# Tuning a nanobody against TnpV

The starting design is a nanobody modelled against a largely helical patch of the TnpV protein and a neighbouring loop. Every structure and every verdict on binding here comes from computation, not experiment.

Target sequence: MNNKITYHREGDYLIPDLCLPKQPDGHIGKYGKLRLNYLKNFDIPFYTELLISGTLKQHLLDIDSNASNKVNLLIKGFAEDENVNELLKEYHQMEWVQAMNNFKNRAEEIVLNEIIYV

Starting nanobody: QVQLVESGGGLVQAGGSLRLSCAASGFSESIDLVAWFRRAPGKEREFVAAILLSVGRTFYTDSVKGRFTISRDHAKNTVSLQMNSLRPEDTAVYYCATVDVSTFGNYWGQGTRVTVSA

Folding the sequences together gives this model.
């Protein structure tokens, strides 16, 4: 059904409207760019399969979403485990900022090892 | 923005050889995959061969393995498809295509006609 090939005219020539599958909307974020670089350097077979099948962009968008969600969940868990809350933010703001930055760094290290560089 | 120009098509007798070339007017580093597709009259386009420019790795559909060779000429910045032991069923319009991994846009050439007579 979706296999019909169409043509358009440019001057005296008929030019086929051949294209790979339509790509999803959206922009590749930080985690997706890191994943792309990883695939190109360390997982050539999978990179190639994604390119040839036309699914590379969707994979990178999925990685962006999954990585971002996991980072947020990890930060929330670290904050709960270490009692970093709104009271600390209100009365000891710089300590709160330092803790949250630490949680982000720790969360990102986990996500890089578990989602991006695999 | 990337323009692809195929050349080398023509009429050849079965058992013969033909060399197709794909030239680009501006390969950027974001172009890593160059592929050949073909479309026979009344049939769907099909993948023929591909090369990853960064590592030189090649891929072929089963029906052309051992007969077709895809290669890159660094000096001329072209990709070629050497087609040996041609058969009437190889008759098709051959298209050079690429994917820009920075925009995920597909670029296609205009096609070059290959006719293999019995």
């Amino acid at each position: 059904m979706n296999n019909k090939i169409t043509y358009h005219r440019e001057g005296d020539y008929l030019i086929p409207d051949l294209c790979l599958p339509k790509q999803p909307d959206g922009h590749i974020g930080k985690y997706g760019k890191l994943r792309l670089n990883y695939l190109k350097n360390f997982d050539i077979p999978f990179y190639t399969e994604l390119l040839i099948s036309g699914t590379l962009k969707q994979h990178l968008l999925d990685i962006d979403s999954n990585a971002s969600n996991k980072v947020n969940l990890l930060i929330k868990g670290f904050a709960e485990d270490e009692n970093v809350n709104e009271l600390l933010k209100e009365y000891h703001q710089m300590e709160w900022v330092q803790a949250m930055n630490n949680f982000k760094n720790r969360a990102e290290e986990i996500v890089l090892n578990e989602i991006i560089y695999v | 923005q990337v323009q692809l120009v195929e050349s080398g098509g023509g009429l050849v007798q079965a058992g013969g050889s033909l060399r197709l070339s794909c030239a680009a007017s501006g390969f950027s580093e974001s172009i890593d995959l160059v592929a050949w597709f073909r479309r026979a009259p009344g049939k769907e386009r099909e993948f023929v061969a591909a090369i990853l420019l960064s590592v030189g790795r090649t891929f072929y559909t089963d029906s052309v393995k051992g007969r077709f060779t895809i290669s890159r000429d660094h000096a001329k910045n072209t990709v070629s498809l050497q087609m040996n032991s041609l058969r009437p069923e190889d008759t098709a319009v051959y298209y050079c295509a690429t994917v820009d991994v920075s925009t995920f846009g597909n670029y296609w050439g205009q096609g070059t006609r290959v006719t293999v007579s019995a």

Residues are numbered sequentially along each chain, not by an antibody scheme. In the binder's CDR3 loop, F104 nestles among target I28, L56, K57 and L60, while V99 meets target L51 and N106 meets target L20. In CDR1, D32 hydrogen-bonds to target Y47 and L33 leans on target L51. CDR2 places L52 and F59 against target T48, with F59 also reaching target I52. Framework residues R45 and W108 cover target L18, and R39 touches target Y7.

Each step mutates the working design, meaning the best binder so far.

## 1. L52H, S102D, N106R

Are L52H, S102D and N106R a help, a hindrance or neither for predicted binding? Neither, really, so the working design stays. In a shifted pose, H52 hydrogen-bonds to target T48, where leucine only rested, and meets target I44 and Y47. R106 trades target L20 for a hydrogen bond to the backbone of target I52. New contacts need not add up to a better interface.

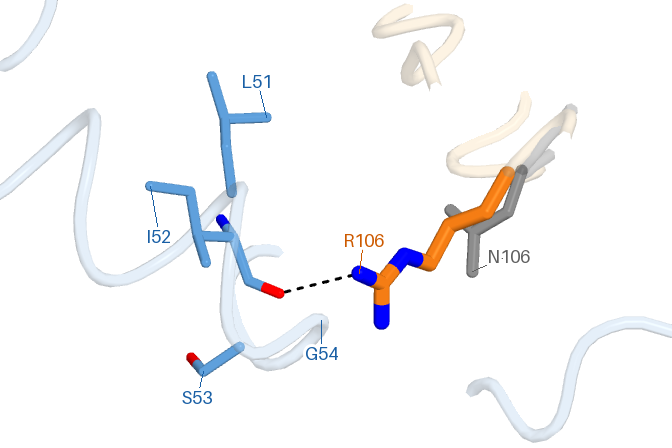
N106R beside target L51, I52 and G54, with the old binder laid onto the new pose: old side chain gray, new one orange, target residues blue. Dashes in these pictures mark polar contacts in a single prediction; the text goes by what most predictions agree on, which may be fewer bonds.

## 2. S28T, S102D, N106R

What do S28T, S102D and N106R do to affinity? Predicted affinity drops sharply, and the variant cannot be placed reliably. Of these binder positions, only 106 had a steady contact, with target L20. Yet S102D and N106R were tolerated in step 1, so the contacts do not explain this loss.

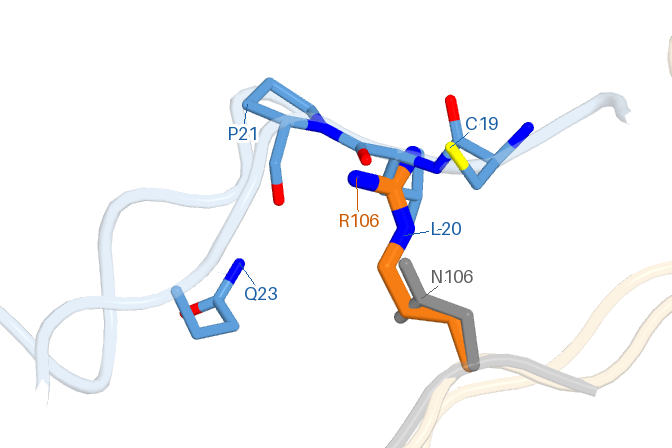
N106R laid onto the earlier pose, near target C19, L20, P21 and Q23.

## 3. D32N, L52V, V99P

Is the D32N, L52V, V99P variant affinity-enhancing, affinity-reducing or neutral? Strongly affinity-reducing in the prediction, with no dependable pose. The binder's hydrogen-bond partner for target Y47 loses its charge, the side chain against target T48 shortens, and proline constrains the backbone by target L51. Any of these could be responsible.

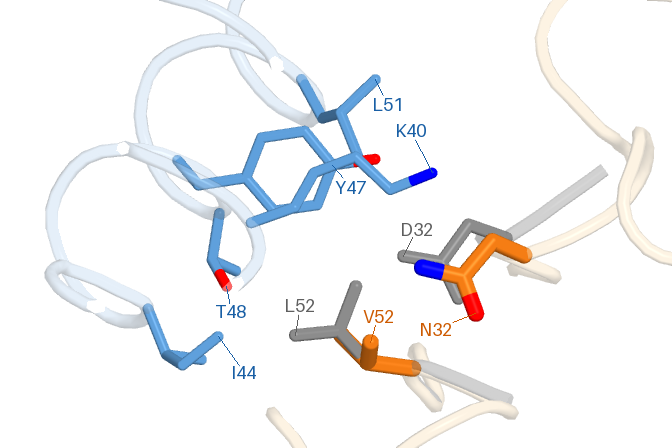
L52V and D32N on the earlier pose, near target I44, Y47 and T48.

## 4. L33E, V99R, F104W

Do L33E, V99R and F104W help or hinder? They are a major hindrance to predicted binding, and the pose becomes uncertain. Binder L33 and V99 both touched target L51, a greasy neighbour that probably suits charged replacements poorly. Tryptophan may also be too large for the space F104 filled.

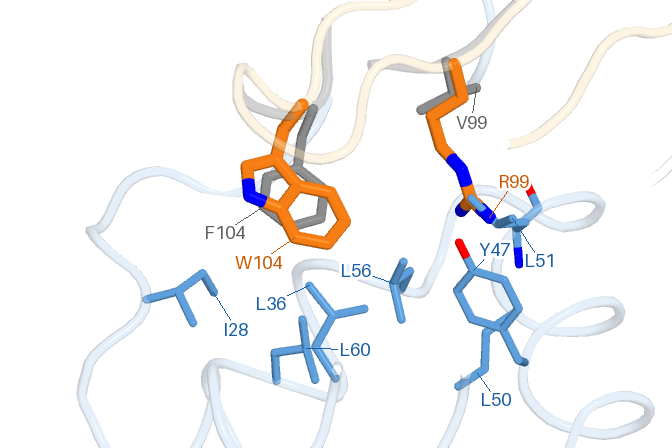
F104W and V99R on the earlier pose, with target I28, L51, L56 and L60.

## 5. V55F, F104V, N106E

How does affinity respond to V55F, F104V and N106E? Computed affinity falls steeply, and no clear docking emerges. Valine probably cannot span target I28, L56, K57 and L60 as the F104 ring did. The other mutations add charge beside target L20 and bulk where binder V55 only grazed target I44.

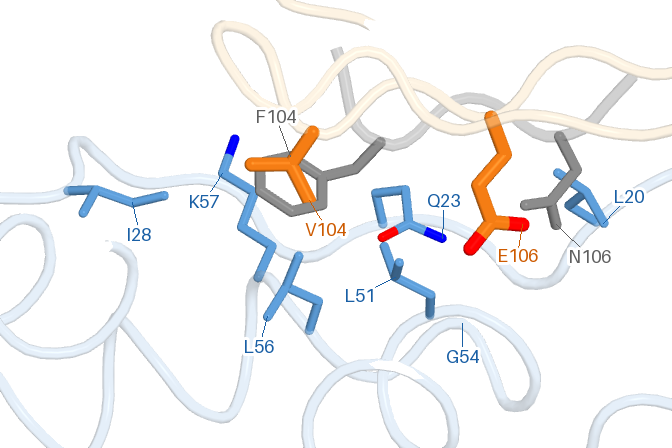
F104V and N106E with target L20, I28, L56 and K57.

## 6. V101I, S102D, N106L

How should we classify V101I, S102D and N106L? As affinity-reducing, by prediction. Binder V101 sat just within reach of target L36, K40, Y47, L51 and L56, and N106 lay against target L20. Extra hydrocarbon looks reasonable in both places, and without a trustworthy pose the cause stays open.

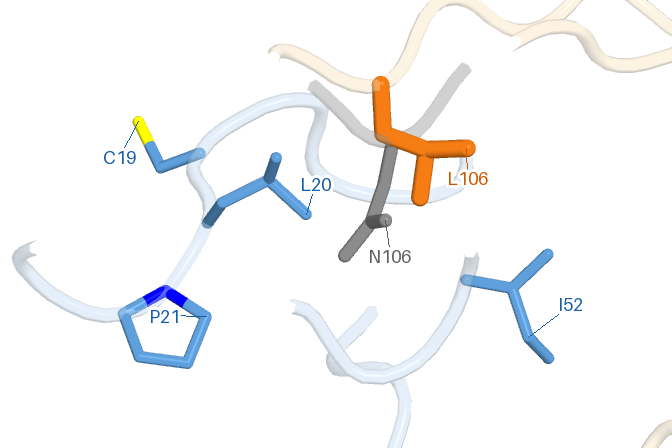
N106L with target C19, L20, P21 and I52.

## 7. L52Y, S54N, S102D

What is the verdict on L52Y, S54N and S102D? A large hindrance to modelled binding, leaving the placement unresolved. Neither binder serine had a steady partner, whereas L52 rested on target T48. Crowding by tyrosine is plausible, though this step does not isolate it.

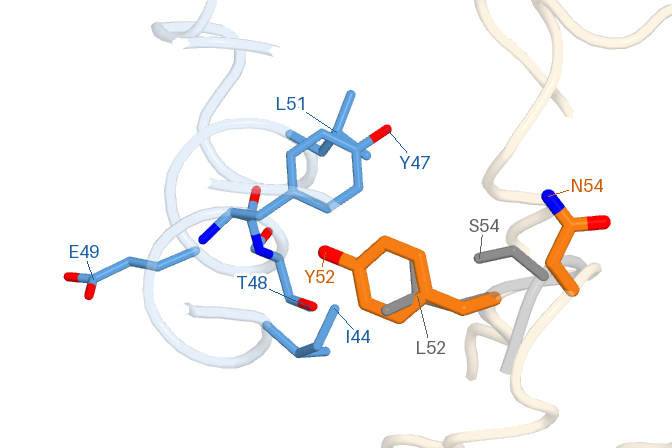
L52Y and S54N on the earlier pose, near target I44, Y47 and T48.

## 8. R57W, V101I, F104L

What effect do R57W, V101I and F104L have? Expected affinity decreases, and the pose is in doubt. Leucine keeps binder position 104 hydrophobic but lacks the broad ring that lay among target I28, L56, K57 and L60. Shape may matter there, although added bulk at the lightly engaged binder positions 57 and 101 could also contribute.

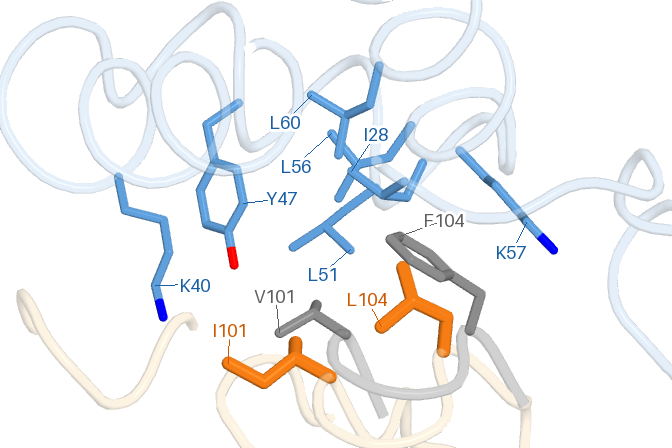
F104L and V101I on the earlier pose, with target I28, L51, L56 and L60.

## 9. D32Y, R57W, V101M

Is the combination of D32Y, R57W and V101M enhancing, reducing or neutral? Strongly reducing for predicted affinity, with no settled pose. The binder gives up the aspartate that hydrogen-bonded to target Y47, and the larger side chains may not fit along that face.

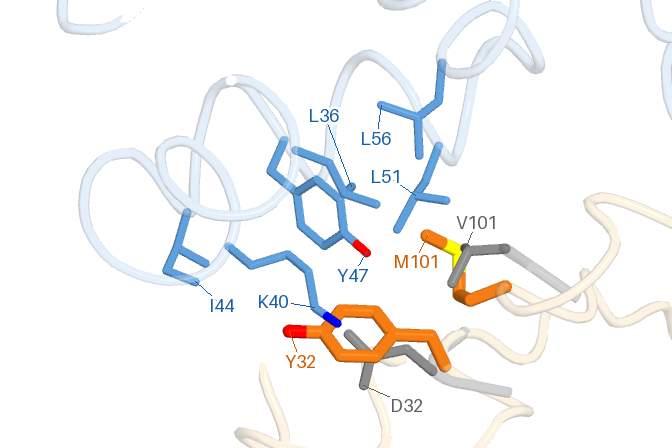
V101M and D32Y with target L36, K40, Y47 and L51.

## 10. V55I, V99L, N106S

Would V55I, V99L and N106S help, hinder or do neither? They hinder predicted binding. The binder's side chains grow a little beside target I44 and L51 and shrink beside target L20. These are mild changes, and no reliable pose is available to explain their cost.

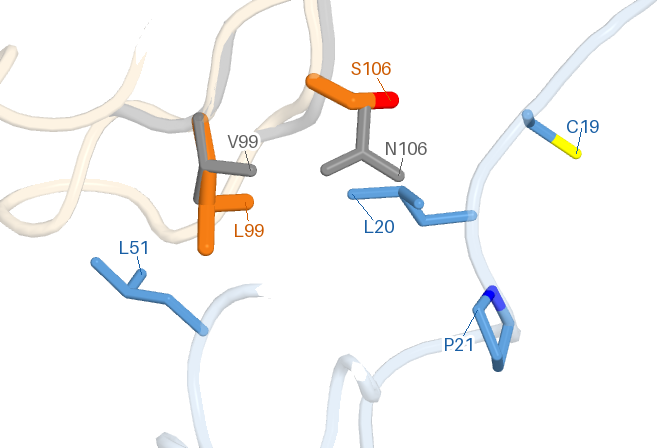
N106S and V99L on the earlier pose, near target L20, P21 and L51.

## 11. R57F, F59N, F104P

Where does affinity go with R57F, F59N and F104P? Far down in the prediction, and the binder has no convincing placement. It loses the F59 ring from target T48 and I52 and the F104 ring from the pocket around target L56. A new ring at binder position 57 apparently cannot compensate.

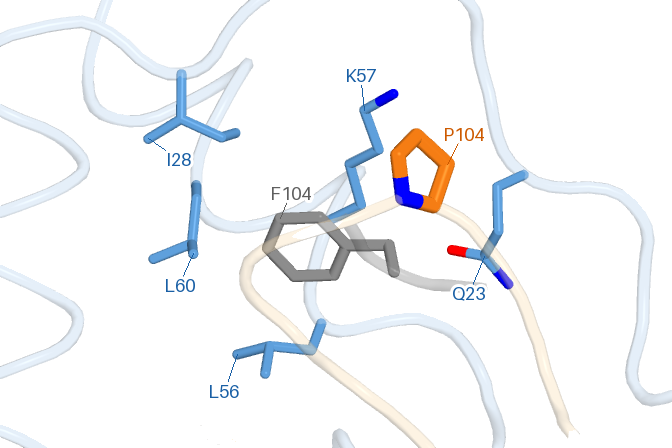
F104P on the earlier pose, with target I28, L56, K57 and L60.

## 12. L52H, R57L, N106R

Which class fits L52H, R57L and N106R? Strongly affinity-enhancing, as computed, and this becomes the working design.

The pose shifts. Where asparagine touched target L20, R106 lies along target L20 and Q23 and hydrogen-bonds to the backbones of target P21 and G54. Arginine suits such a site, with a long stem for packing and a tip that donates hydrogen bonds to carbonyls. H52 moves from target T48 to I44, and L57 settles against that same isoleucine, which R57 only brushed. Elsewhere, binder D32 gains a salt bridge to target K40, binder L33 reaches target T48, and binder F47 meets target I52.

Step 1 also had L52H and N106R, so the difference lies in adding R57L, leaving out S102D, or both.

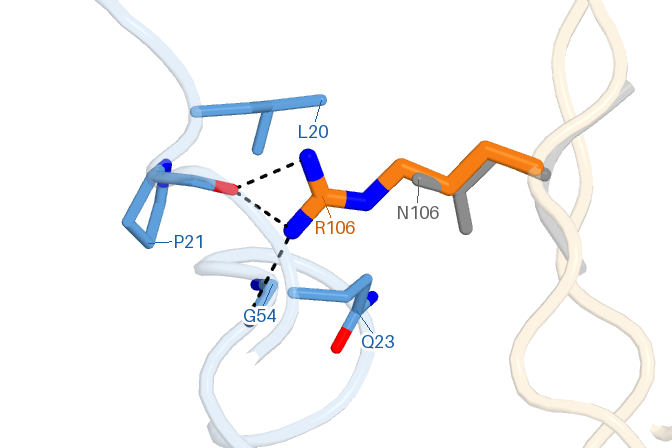
N106R with target L20, P21, Q23 and G54, the old binder laid onto the new pose.

## 13. L33F, F104Y, R106E

Are L33F, F104Y and R106E a help or a hindrance? A severe hindrance to predicted binding. As the pose shifts, Y104 keeps target L56 and K57 but loses I28 and L60, perhaps because its hydroxyl suits the oily pocket poorly. E106 hydrogen-bonds to the target backbone at L20 instead of P21 and G54, and F33 exchanges target T48 for I52.

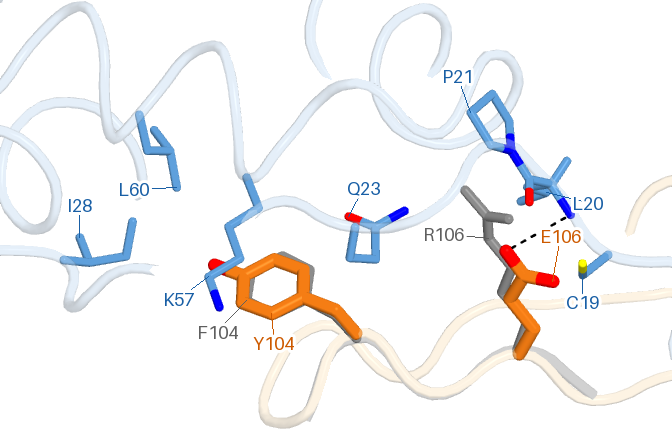
F104Y and R106E with target L20, I28, K57 and L60, the old binder laid onto the new pose.

## 14. L33S, V101L, R106V

How do L33S, V101L and R106V affect affinity? Modelled affinity plunges, and the pose is no longer dependable. Valine's side chain cannot make the hydrogen bonds that R106 made to target P21 and G54. Serine also offers target T48 and L51 less surface than L33 did, while L101 may crowd target L56.

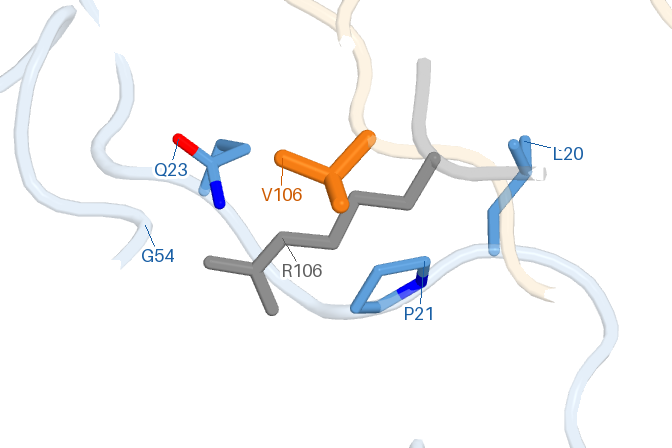
R106V with target L20, P21, Q23 and G54.

## 15. S54N, S102D, G105E

Do S54N, S102D and G105E count as enhancing, reducing or neutral? Enhancing for predicted affinity, and all three join the working design. None of these positions touches the target steadily, before or after. Elsewhere, binder H52 gains a hydrogen bond to target T48, while binder L33 leaves that threonine and binder A50 and F59 leave target I52. The benefit may be indirect, but the contacts do not establish its source.

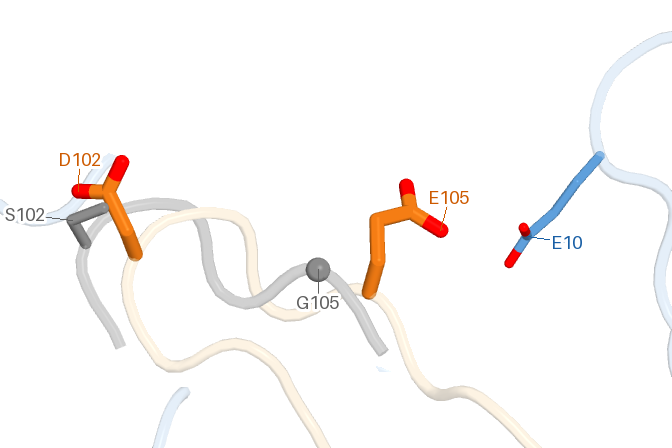
G105E and S102D with target E10.

## 16. H52L, V101I, D102G

What verdict do H52L, V101I and D102G earn? A major hindrance to computed binding. L52 keeps target Y47 but loses I44 and the hydrogen bond to T48, which leucine's side chain cannot make. I101 moves from target L56 to K40. The shifted pose also breaks hydrogen bonds between the binder's F104 backbone and target Q23, and between binder R106 and target G54, so the cost may be spread widely.

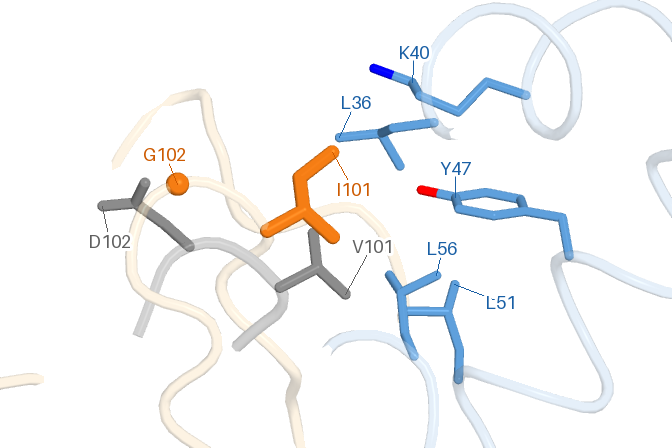
V101I and D102G with target K40, Y47, L51 and L56.

## 17. F59Y, E105I, R106W

What happens to affinity with F59Y, E105I and R106W? It is predicted to decrease. In an altered pose, W106 covers target L20 and L51 but lacks arginine's hydrogen bonds, and binder F104 loses its bond to target Q23. Y59 adds target P45, while position 105 still has no steady partner. The new packing seems not to repay the lost polar contacts.

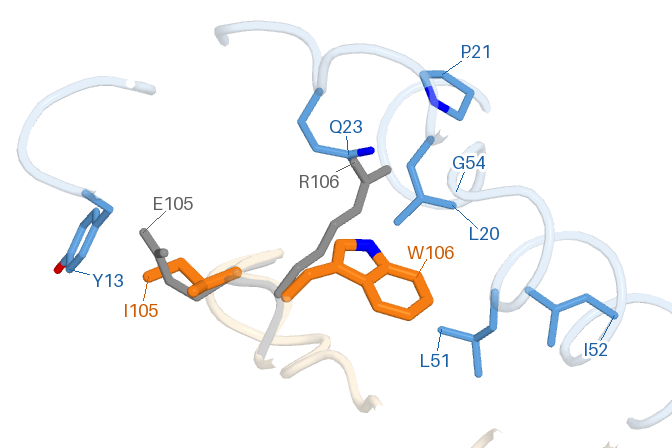
R106W and E105I with target L20, P21, L51 and G54.

## 18. L33Y, L57I, R106F

How does the L33Y, L57I, R106F variant classify? As strongly affinity-reducing in the model. Y33 extends from target L51 to Y47 and T48, hydrogen-bonding to the latter, and I57 retains target I44. But F106 touches only target G54, and with the pose shifted, binder H52 loses target I44, Y47 and T48. Those losses probably outweigh the local gain.

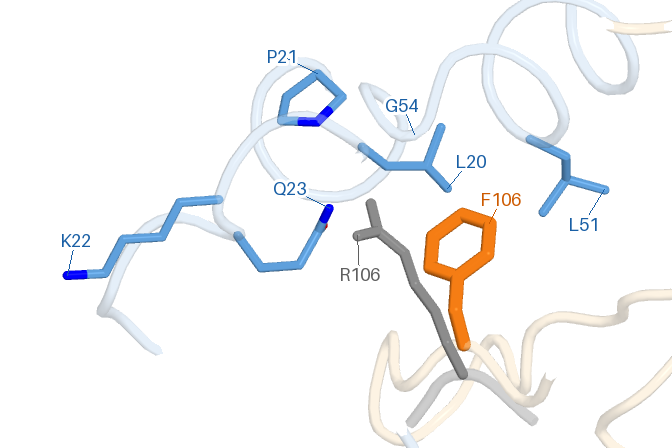
R106F with target L20, P21, Q23 and G54.

## 19. S28T, S30G, R106F

Do S28T, S30G and R106F help, hinder or neither? They hinder expected binding. Binder positions 28 and 30 have no steady contact either way. F106 rests against target L20 and G54 without arginine's hydrogen bonds, and binder F104 loses its bond to target Q23. R106F is the likeliest cause, though it is not tested alone.

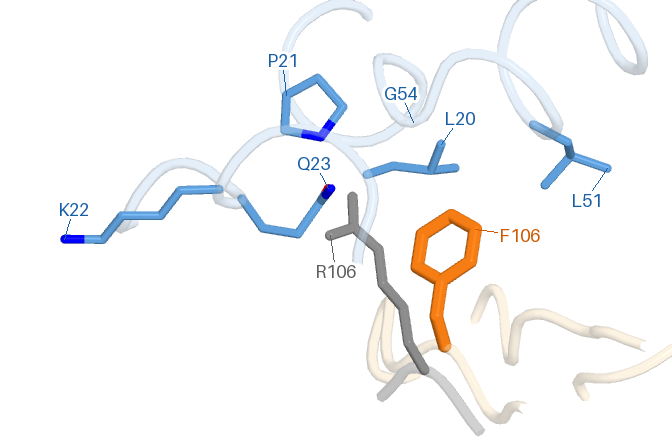
R106F beside target L20, Q23, L51 and G54.

## What TnpV wants from a binder

The best design overall comes from step 15 and carries L52H, S54N, R57L, S102D, G105E and N106R. Its predicted binding is far better than the starting design's, and its modelled interface is moderately confident.

Final sequence: QVQLVESGGGLVQAGGSLRLSCAASGFSESIDLVAWFRRAPGKEREFVAAIHLNVGLTFYTDSVKGRFTISRDHAKNTVSLQMNSLRPEDTAVYYCATVDVDTFERYWGQGTRVTVSA

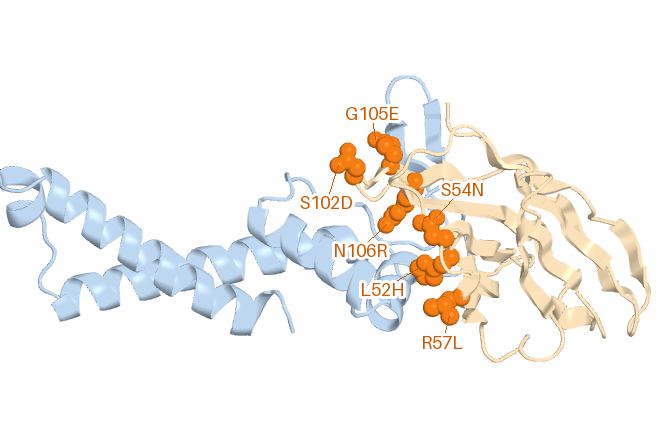
The final complex, with the target pale blue, the binder pale orange and side chains that differ from the start as orange spheres.

Because mutations come in groups, preferences at single positions are inferences. In CDR3, the predictions favor phenylalanine at 104 for the pocket of target I28, L56, K57 and L60, and a compact valine at 101 beside target L56. Together with binder H52 and L57, they favor arginine at 106, linking the target backbone at P21 and G54.

Along the target helix, they favor histidine at binder position 52, which both packs and hydrogen-bonds to target T48, and leucine at 57 against target I44. Binder D32 supplies a polar partner for target Y47, while hydrophobic binder L33, F47 and F59 cover target L51, I52 and T48 respectively. Framework E44, R45 and W108 line the target loop from L18 to L20.

The predictions argue against replacing binder F104 or D32, enlarging V101, or trading the hydrogen bonds of H52 and R106 for hydrophobic surface alone. Every variant that includes one of those changes is predicted to bind less well.